Biochemist: The target is a type 12 family methyltransferase from Rhodobacterales, possibly a single domain: MQVLLAAGMTPDDHLLDIGCGSLRLGHKAVPYLKPGHYWGTDASHALMRHGRLTELPDPEALPEDHLVEDAAFAFPGIPDTITFAIAFGVFTHLPHADLATALTNLRRFPNLRSALFTVFLSDAATPTRQPDGVVTHPGRPPYHLPEAQVAQTISAAGFTPARQTTLLPRGQVLWAAT

The starting design is a 72-residue minibinder: MSEEELAEGLDEAKDMLAFFEGEFRLAREERGLSDEEIIALIEETDRRVREKIEREGSVTEAELDEIVRSVR

Backbone model:
Amino acid sequence: MQVLLAAGMTPDDHLLDIGCGSLRLGHKAVPYLKPGHYWGTDASHALMRHGRLTELPDPEALPEDHLVEDAAFAFPGIPDTITFAIAFGVFTHLPHADLATALTNLRRFPNLRSALFTVFLSDAATPTRQPDGVVTHPGRPPYHLPEAQVAQTISAAGFTPARQTTLLPRGQVLWAAT
Amino acid sequence: MSEEELAEGLDEAKDMLAFFEGEFRLAREERGLSDEEIIALIEETDRRVREKIEREGSVTEAELDEIVRSVR
Repeated sequence: MQVLLAAGMTPDDHLLDIGCGSLRLGHKAVPYLKPGHYWGTDASHALMRHGRLTELPDPEALPEDHLVEDAAFAFPGIPDTITFAIAFGVFTHLPHADLATALTNLRRFPNLRSALFTVFLSDAATPTRQPDGVVTHPGRPPYHLPEAQVAQTISAAGFTPARQTTLLPRGQVLWAAT
Repeated sequence: MSEEELAEGLDEAKDMLAFFEGEFRLAREERGLSDEEIIALIEETDRRVREKIEREGSVTEAELDEIVRSVR
């Protein structure tokens, strides 16, 4: 939640929470945003249903159709009103191609001001021990990516890349695409 | 501790746990866990965090990381 506020999100914004899971971020974002301004996507309908029913003080504050099953980053049924997007702990376990697909598809949102996401970074073609002891790999999860490749992927999708200095658990690195 | 203070402590802990949800996604891929099994891991994590807060009055980020690792 704090990284979205630091990026300038206000209650008037419309958030796409990519890989929202059981609403660990969403349980704060839903009551902060104006009614109907939160949208979540995840591959798991069951996790989203669980989070909506167990994490929200009022599940009815979040329409069921604002939680959309999506494993391909196609963002089906997500409106063009989106102004912020976030993917926390999503691309750390998915291959680079999924990051590239997600960023390409985020271009369809004409009002998007910032997309935030996390990755592990390493230039090594071999396993890397991250700060907190997680071992990441170029070819299997948890994945790492070279910094230059992340920046190029963001630029190729038509966004301006910005590596953030925010300290995150497990050595994850926050990026903004604007 | 009041019930209001406990609820506030759990809410703050859940904000920090958002950074660790990726650990359960990794467990799904590494162990082939079903959605129901992942939900059970989430519920067990929440239970341990609640017990820690009830017993000790708070929980640190390092303690949350340890709980998540021990559950997964």

Where do they meet?

Structural biologist: The binder's first helix lies across target loops, with its F19 against the target's F88, L168 and P169. Its second helix covers the target's A46, L47 and H50, and its third reaches the target's R170. All structures and binding outcomes here are computed predictions, not measurements.

Biochemist: In the first helix, K14 forms a salt bridge with the target's E55. Suppose someone swaps in K14L. Is that an upgrade?

Structural biologist: No, more of a predicted wash, so the starting design remains the current lead. Leucine only grazes the target's R24 and H27. Binder D15 loses its bridge to target K28 while binder E21 gains one to target R24, perhaps compensating.

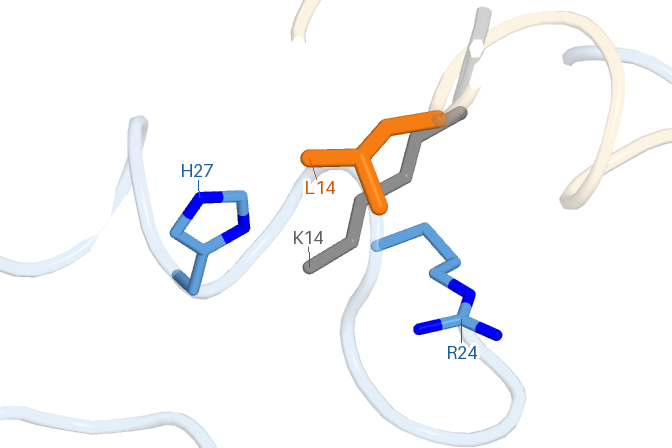
K14L near the target's R24 and H27 (blue), old side chain gray and new orange, with the old binder overlaid on the new pose. Each close-up shows one of several predicted models, with close polar atoms joined by dashes; the text counts only contacts that most of the models share.

Biochemist: Further along, L26 rests against the target's H93, P141 and P142. Could L26S give a tighter hold?

Structural biologist: No, the modelled hold stays similar. Serine keeps only the target's P141, suggesting that leucine's bulk adds little.

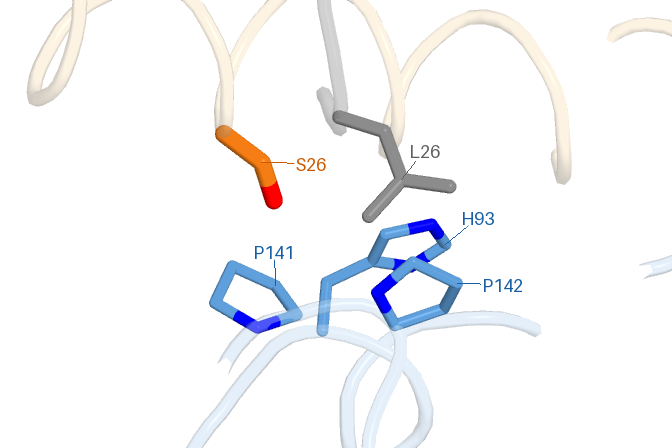
L26S beside the target's H93, P141 and P142.

Biochemist: First-helix F20 lies against the target's P169 and R170. How does F20L alter the interaction?

Structural biologist: It leaves the predicted interaction essentially unaltered. Leucine finds no lasting contact, and binder F19 trades the target's F88 and P169 for T92, H93 and F120, which may offset the loss.

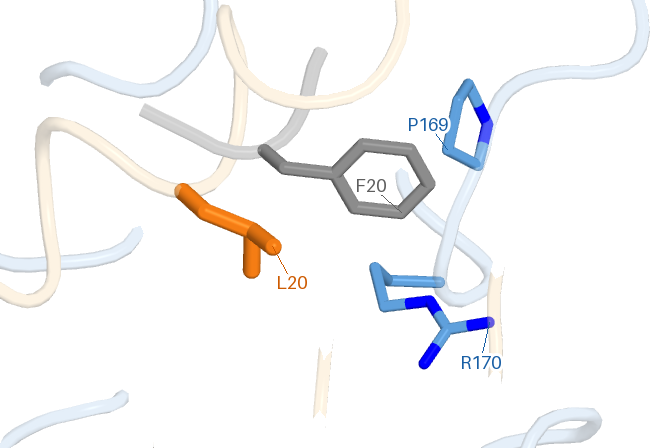
F20L with the target's P169 and R170.

Biochemist: Suppose we take L26G+E29R, removing that leucine from the target's H93 and prolines and replacing a first-helix glutamate that just brushes the same histidine. An upgrade?

Structural biologist: No, a computed wash. Glycine hardly reaches the target's H93, while arginine meets its P95 and forms a salt bridge with its D98. The swaps could cancel, or both matter little.

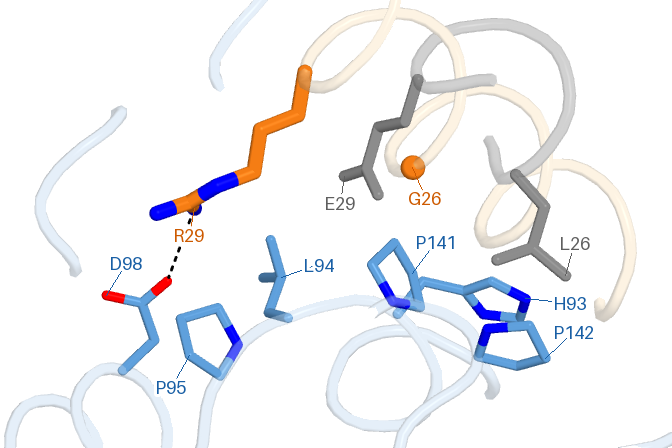
L26G+E29R among the target's H93, P95, D98 and P141.

Biochemist: E29Y+I39Q changes that glutamate and a second-helix isoleucine nestled against the target's A46, L47 and H50. Could it tighten the hold?

Structural biologist: No, a looser hold is predicted. The binder has no reliable placement, so contacts cannot explain why. A polar glutamine may suit that partly hydrophobic patch poorly, but neither swap is isolated.

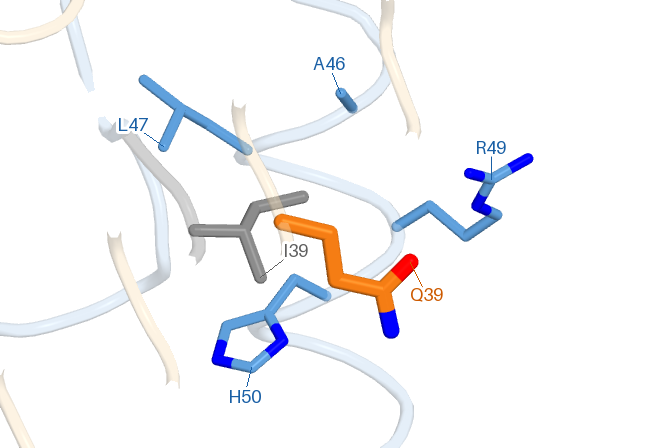
I39Q with the target's A46, L47, R49 and H50.

Biochemist: First-helix D11 pairs with the target's K28. What does D11N do to the interaction?

Structural biologist: It is expected to stay much the same. Asparagine hydrogen-bonds to the target's H27, and binder E43 to the target's H50, plausibly making up for the lost salt bridge.

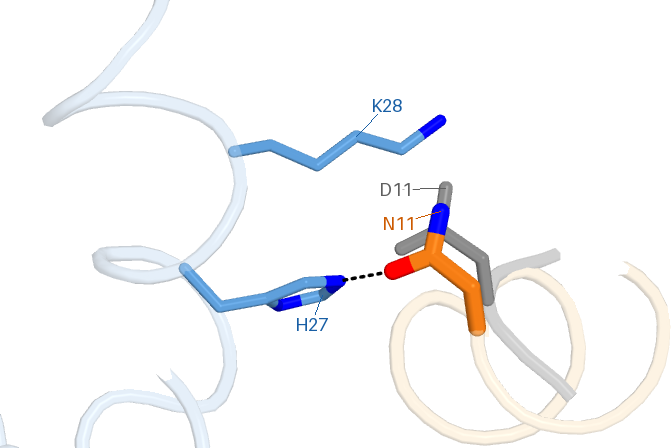
D11N near the target's H27 and K28.

Biochemist: Suppose K14F+D65P removes the salt bridges from the first helix to the target's E55 and from the third to its R170. Is that an upgrade?

Structural biologist: No, the prediction is a wash. Phenylalanine skims the target's R24, and proline has no stable partner. Neither bridge seems essential here, though proline generally strains a helix.

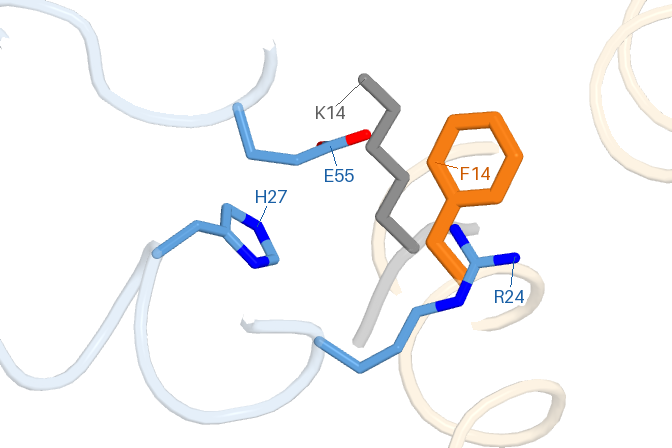
K14F with the target's R24, H27 and E55.

Biochemist: E8, early in the first helix, makes no consistent target contact. Could E8K tighten the hold?

Structural biologist: No, the computed hold is similar. Lysine also stays clear of the target, probably too distant for the charge reversal to matter.

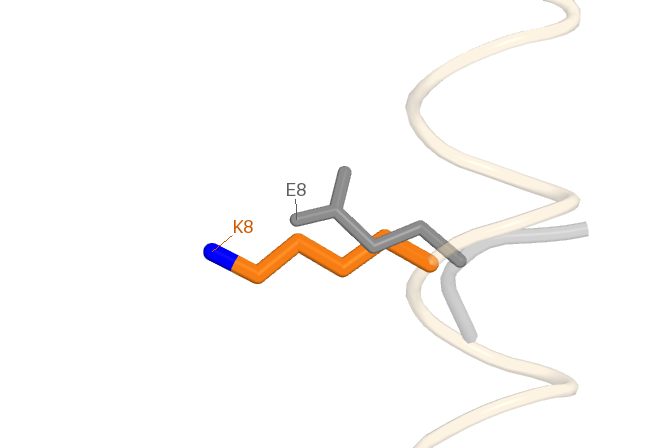
E8K, with the old binder overlaid on the new pose and no target residue close enough to draw.

Biochemist: Back to L26, against the target's H93, P141 and P142. How does L26F alter the interaction?

Structural biologist: The modelled interaction is about unchanged. The ring keeps the target's H93 and P141. Since serine fares similarly, size seems unimportant here.

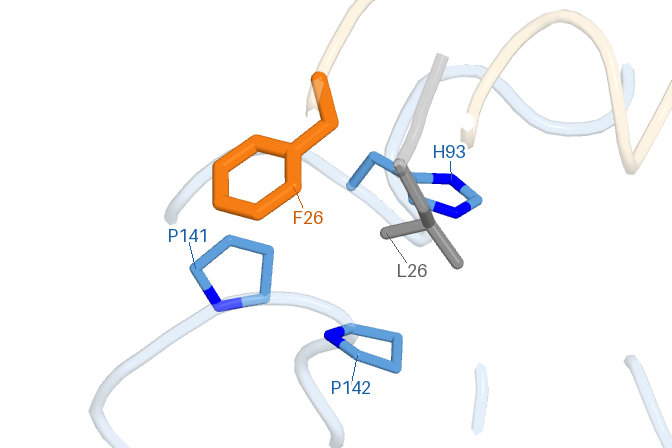
L26F beside the target's H93, P141 and P142.

Biochemist: Third-helix S70 has no regular partner on the target. Would S70E be an upgrade?

Structural biologist: No, a predicted wash. Glutamate finds no partner either. Binder F19 shifts from the target's F88 and P169 toward its H93, F120 and R170, without apparent benefit.

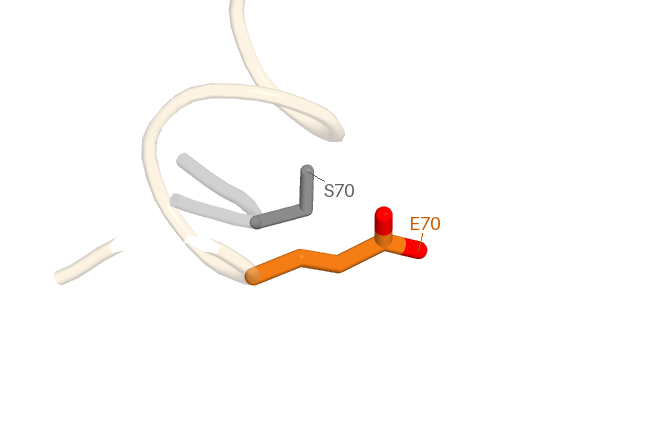
S70E, with no target residue close enough to draw.

Biochemist: L26Q+E61Y replaces the leucine on the target's H93, P141 and P142, plus a third-helix glutamate that grazes its P169. Could that give a tighter hold?

Structural biologist: Yes, a far tighter predicted hold, and this design becomes the current lead. Glutamine stays against the target's H93 and P141 and hydrogen-bonds to that proline's backbone. Tyrosine settles on the target's P169, and aromatic rings often pair well with proline. Elsewhere, binder A18 moves to the target's F88, while binder L17 and E21 engage the target's R24. Either swap, or both, could be responsible.

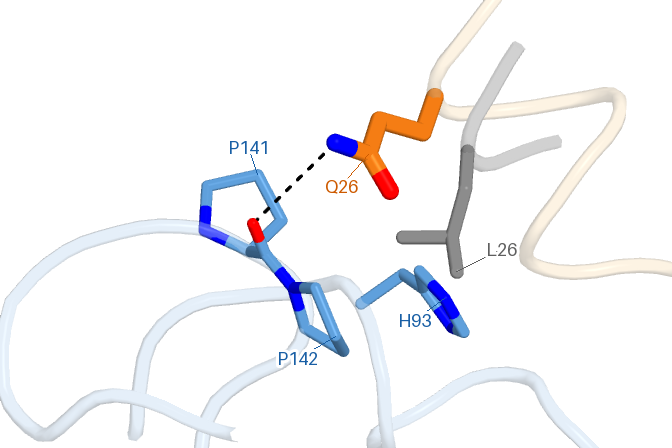
L26Q beside the target's H93, P141 and P142.

Biochemist: In this lead, K14 touches the target's H27 and bridges to its E55, while binder F20 leans on target R170. How does K14N+F20W alter the interaction?

Structural biologist: The predicted interaction is diminished. Asparagine hydrogen-bonds to the target's R24 and H27 instead of pairing with its E55. Tryptophan stays on target R170, but binder D65 loses its bridge to that arginine. The larger ring may disturb this corner, though the swaps' effects cannot be separated.

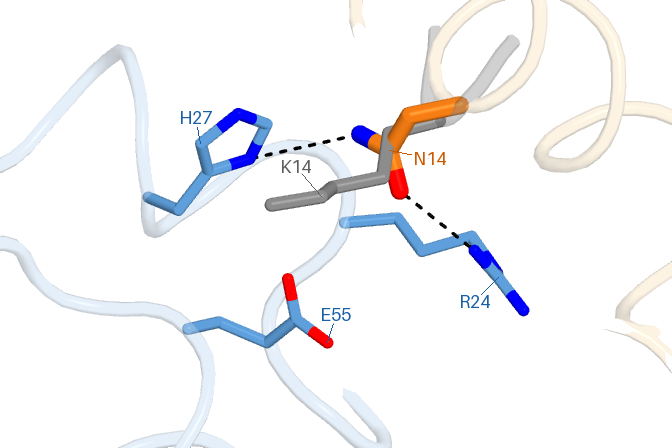
K14N with the target's R24, H27 and E55.

Biochemist: In the first helix, L17 rests on the target's R24, and binder R25 pairs with target D42. Suppose someone swaps in L17D+R25A. An upgrade?

Structural biologist: No, a modelled downgrade. Aspartate gains a salt bridge to the target's R24, but alanine reaches nothing, and binder E21 stops packing against that target arginine. Losing the bridge to target D42 is a plausible cause, although the aspartate could also contribute.

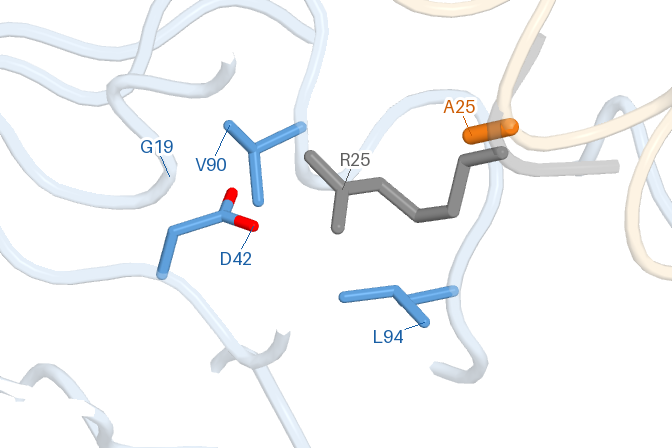
R25A with the target's G19, D42, V90 and L94.

Biochemist: Could F20N alone, replacing the ring against the target's R170, tighten the hold?

Structural biologist: No, the computed hold is far looser. Asparagine hydrogen-bonds to that arginine, but binder K14 and E21 lose packing against the target's E55 and R24, respectively. Since leucine is tolerated in the starting design, the position may prefer a moderately sized hydrophobic residue that suits a helix.

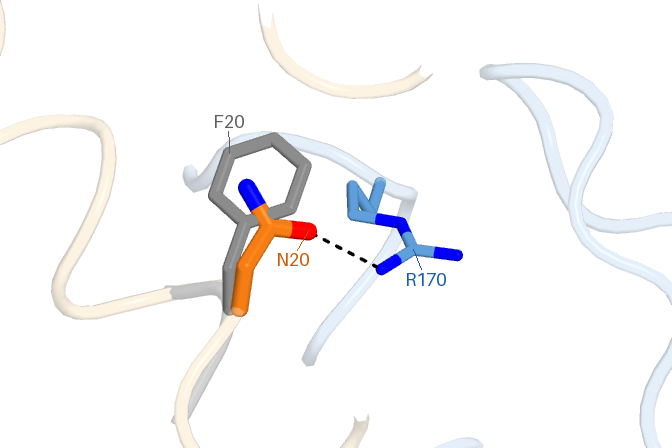
F20N beside the target's R170.

Biochemist: First-helix E21 lies against the target's R24 and forms a salt bridge with it. How does E21N alter the interaction?

Structural biologist: The predicted interaction is greatly enhanced, making this the current lead. Asparagine only brushes the target's G19, C20, R24, F88 and G89. Binder R25 gains packing against target G19, while binder D11 lets go of the target's H27 and K28. These contacts don't readily explain the gain. Perhaps a smaller, neutral side chain is easier to bury beside those loops.

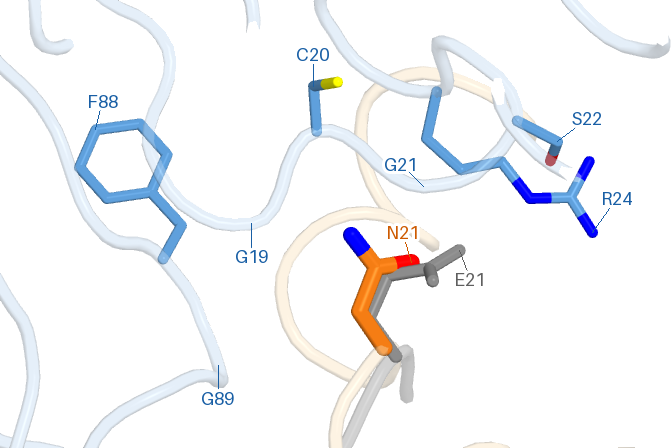
E21N among the target's G19, C20, R24, F88 and G89.

Biochemist: Which design comes out best overall?

Structural biologist: The one carrying E21N+L26Q+E61Y, predicted to bind far better than the start: MSEEELAEGLDEAKDMLAFFNGEFRQAREERGLSDEEIIALIEETDRRVREKIEREGSVTYAELDEIVRSVR

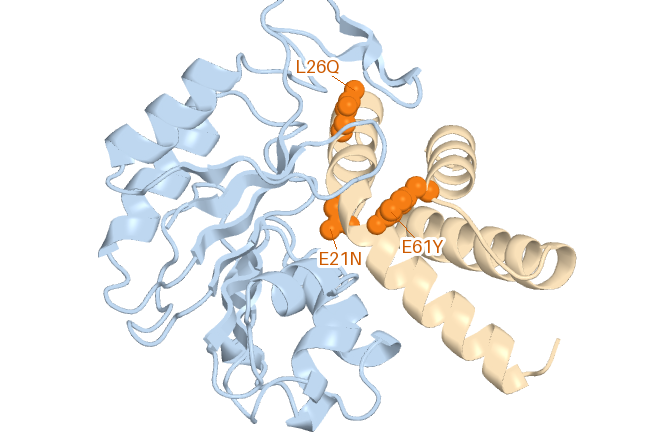
The final complex, target pale blue and binder pale orange, with side chains that differ from the start as orange spheres.

Biochemist: So what does this target want from a binder?

Structural biologist: The predictions favor hydrophobic packing around the target's F88, L168, P169 and R170, supplied by binder F19, F20 and Y61. They favor neutral asparagine over glutamate at binder position 21, where neighboring G22 makes a backbone hydrogen bond to target G89. Binder Q26 suits the target's H93 and P141, though its benefit is seen only together with binder Y61.

Around that core, the final model pairs binder R25 with target D42, binder E23 and D65 with target R170, and binder D46 with target R24. Binder I38 and I39 cover the target's L47 and H50. None of these is swapped on its own.

The predictions argue most clearly against asparagine at binder position 20. Paired swaps also suggest caution about enlarging that residue, shortening binder R25 or making binder I39 polar. An extra salt bridge or hydrogen bond does not by itself promise better predicted binding.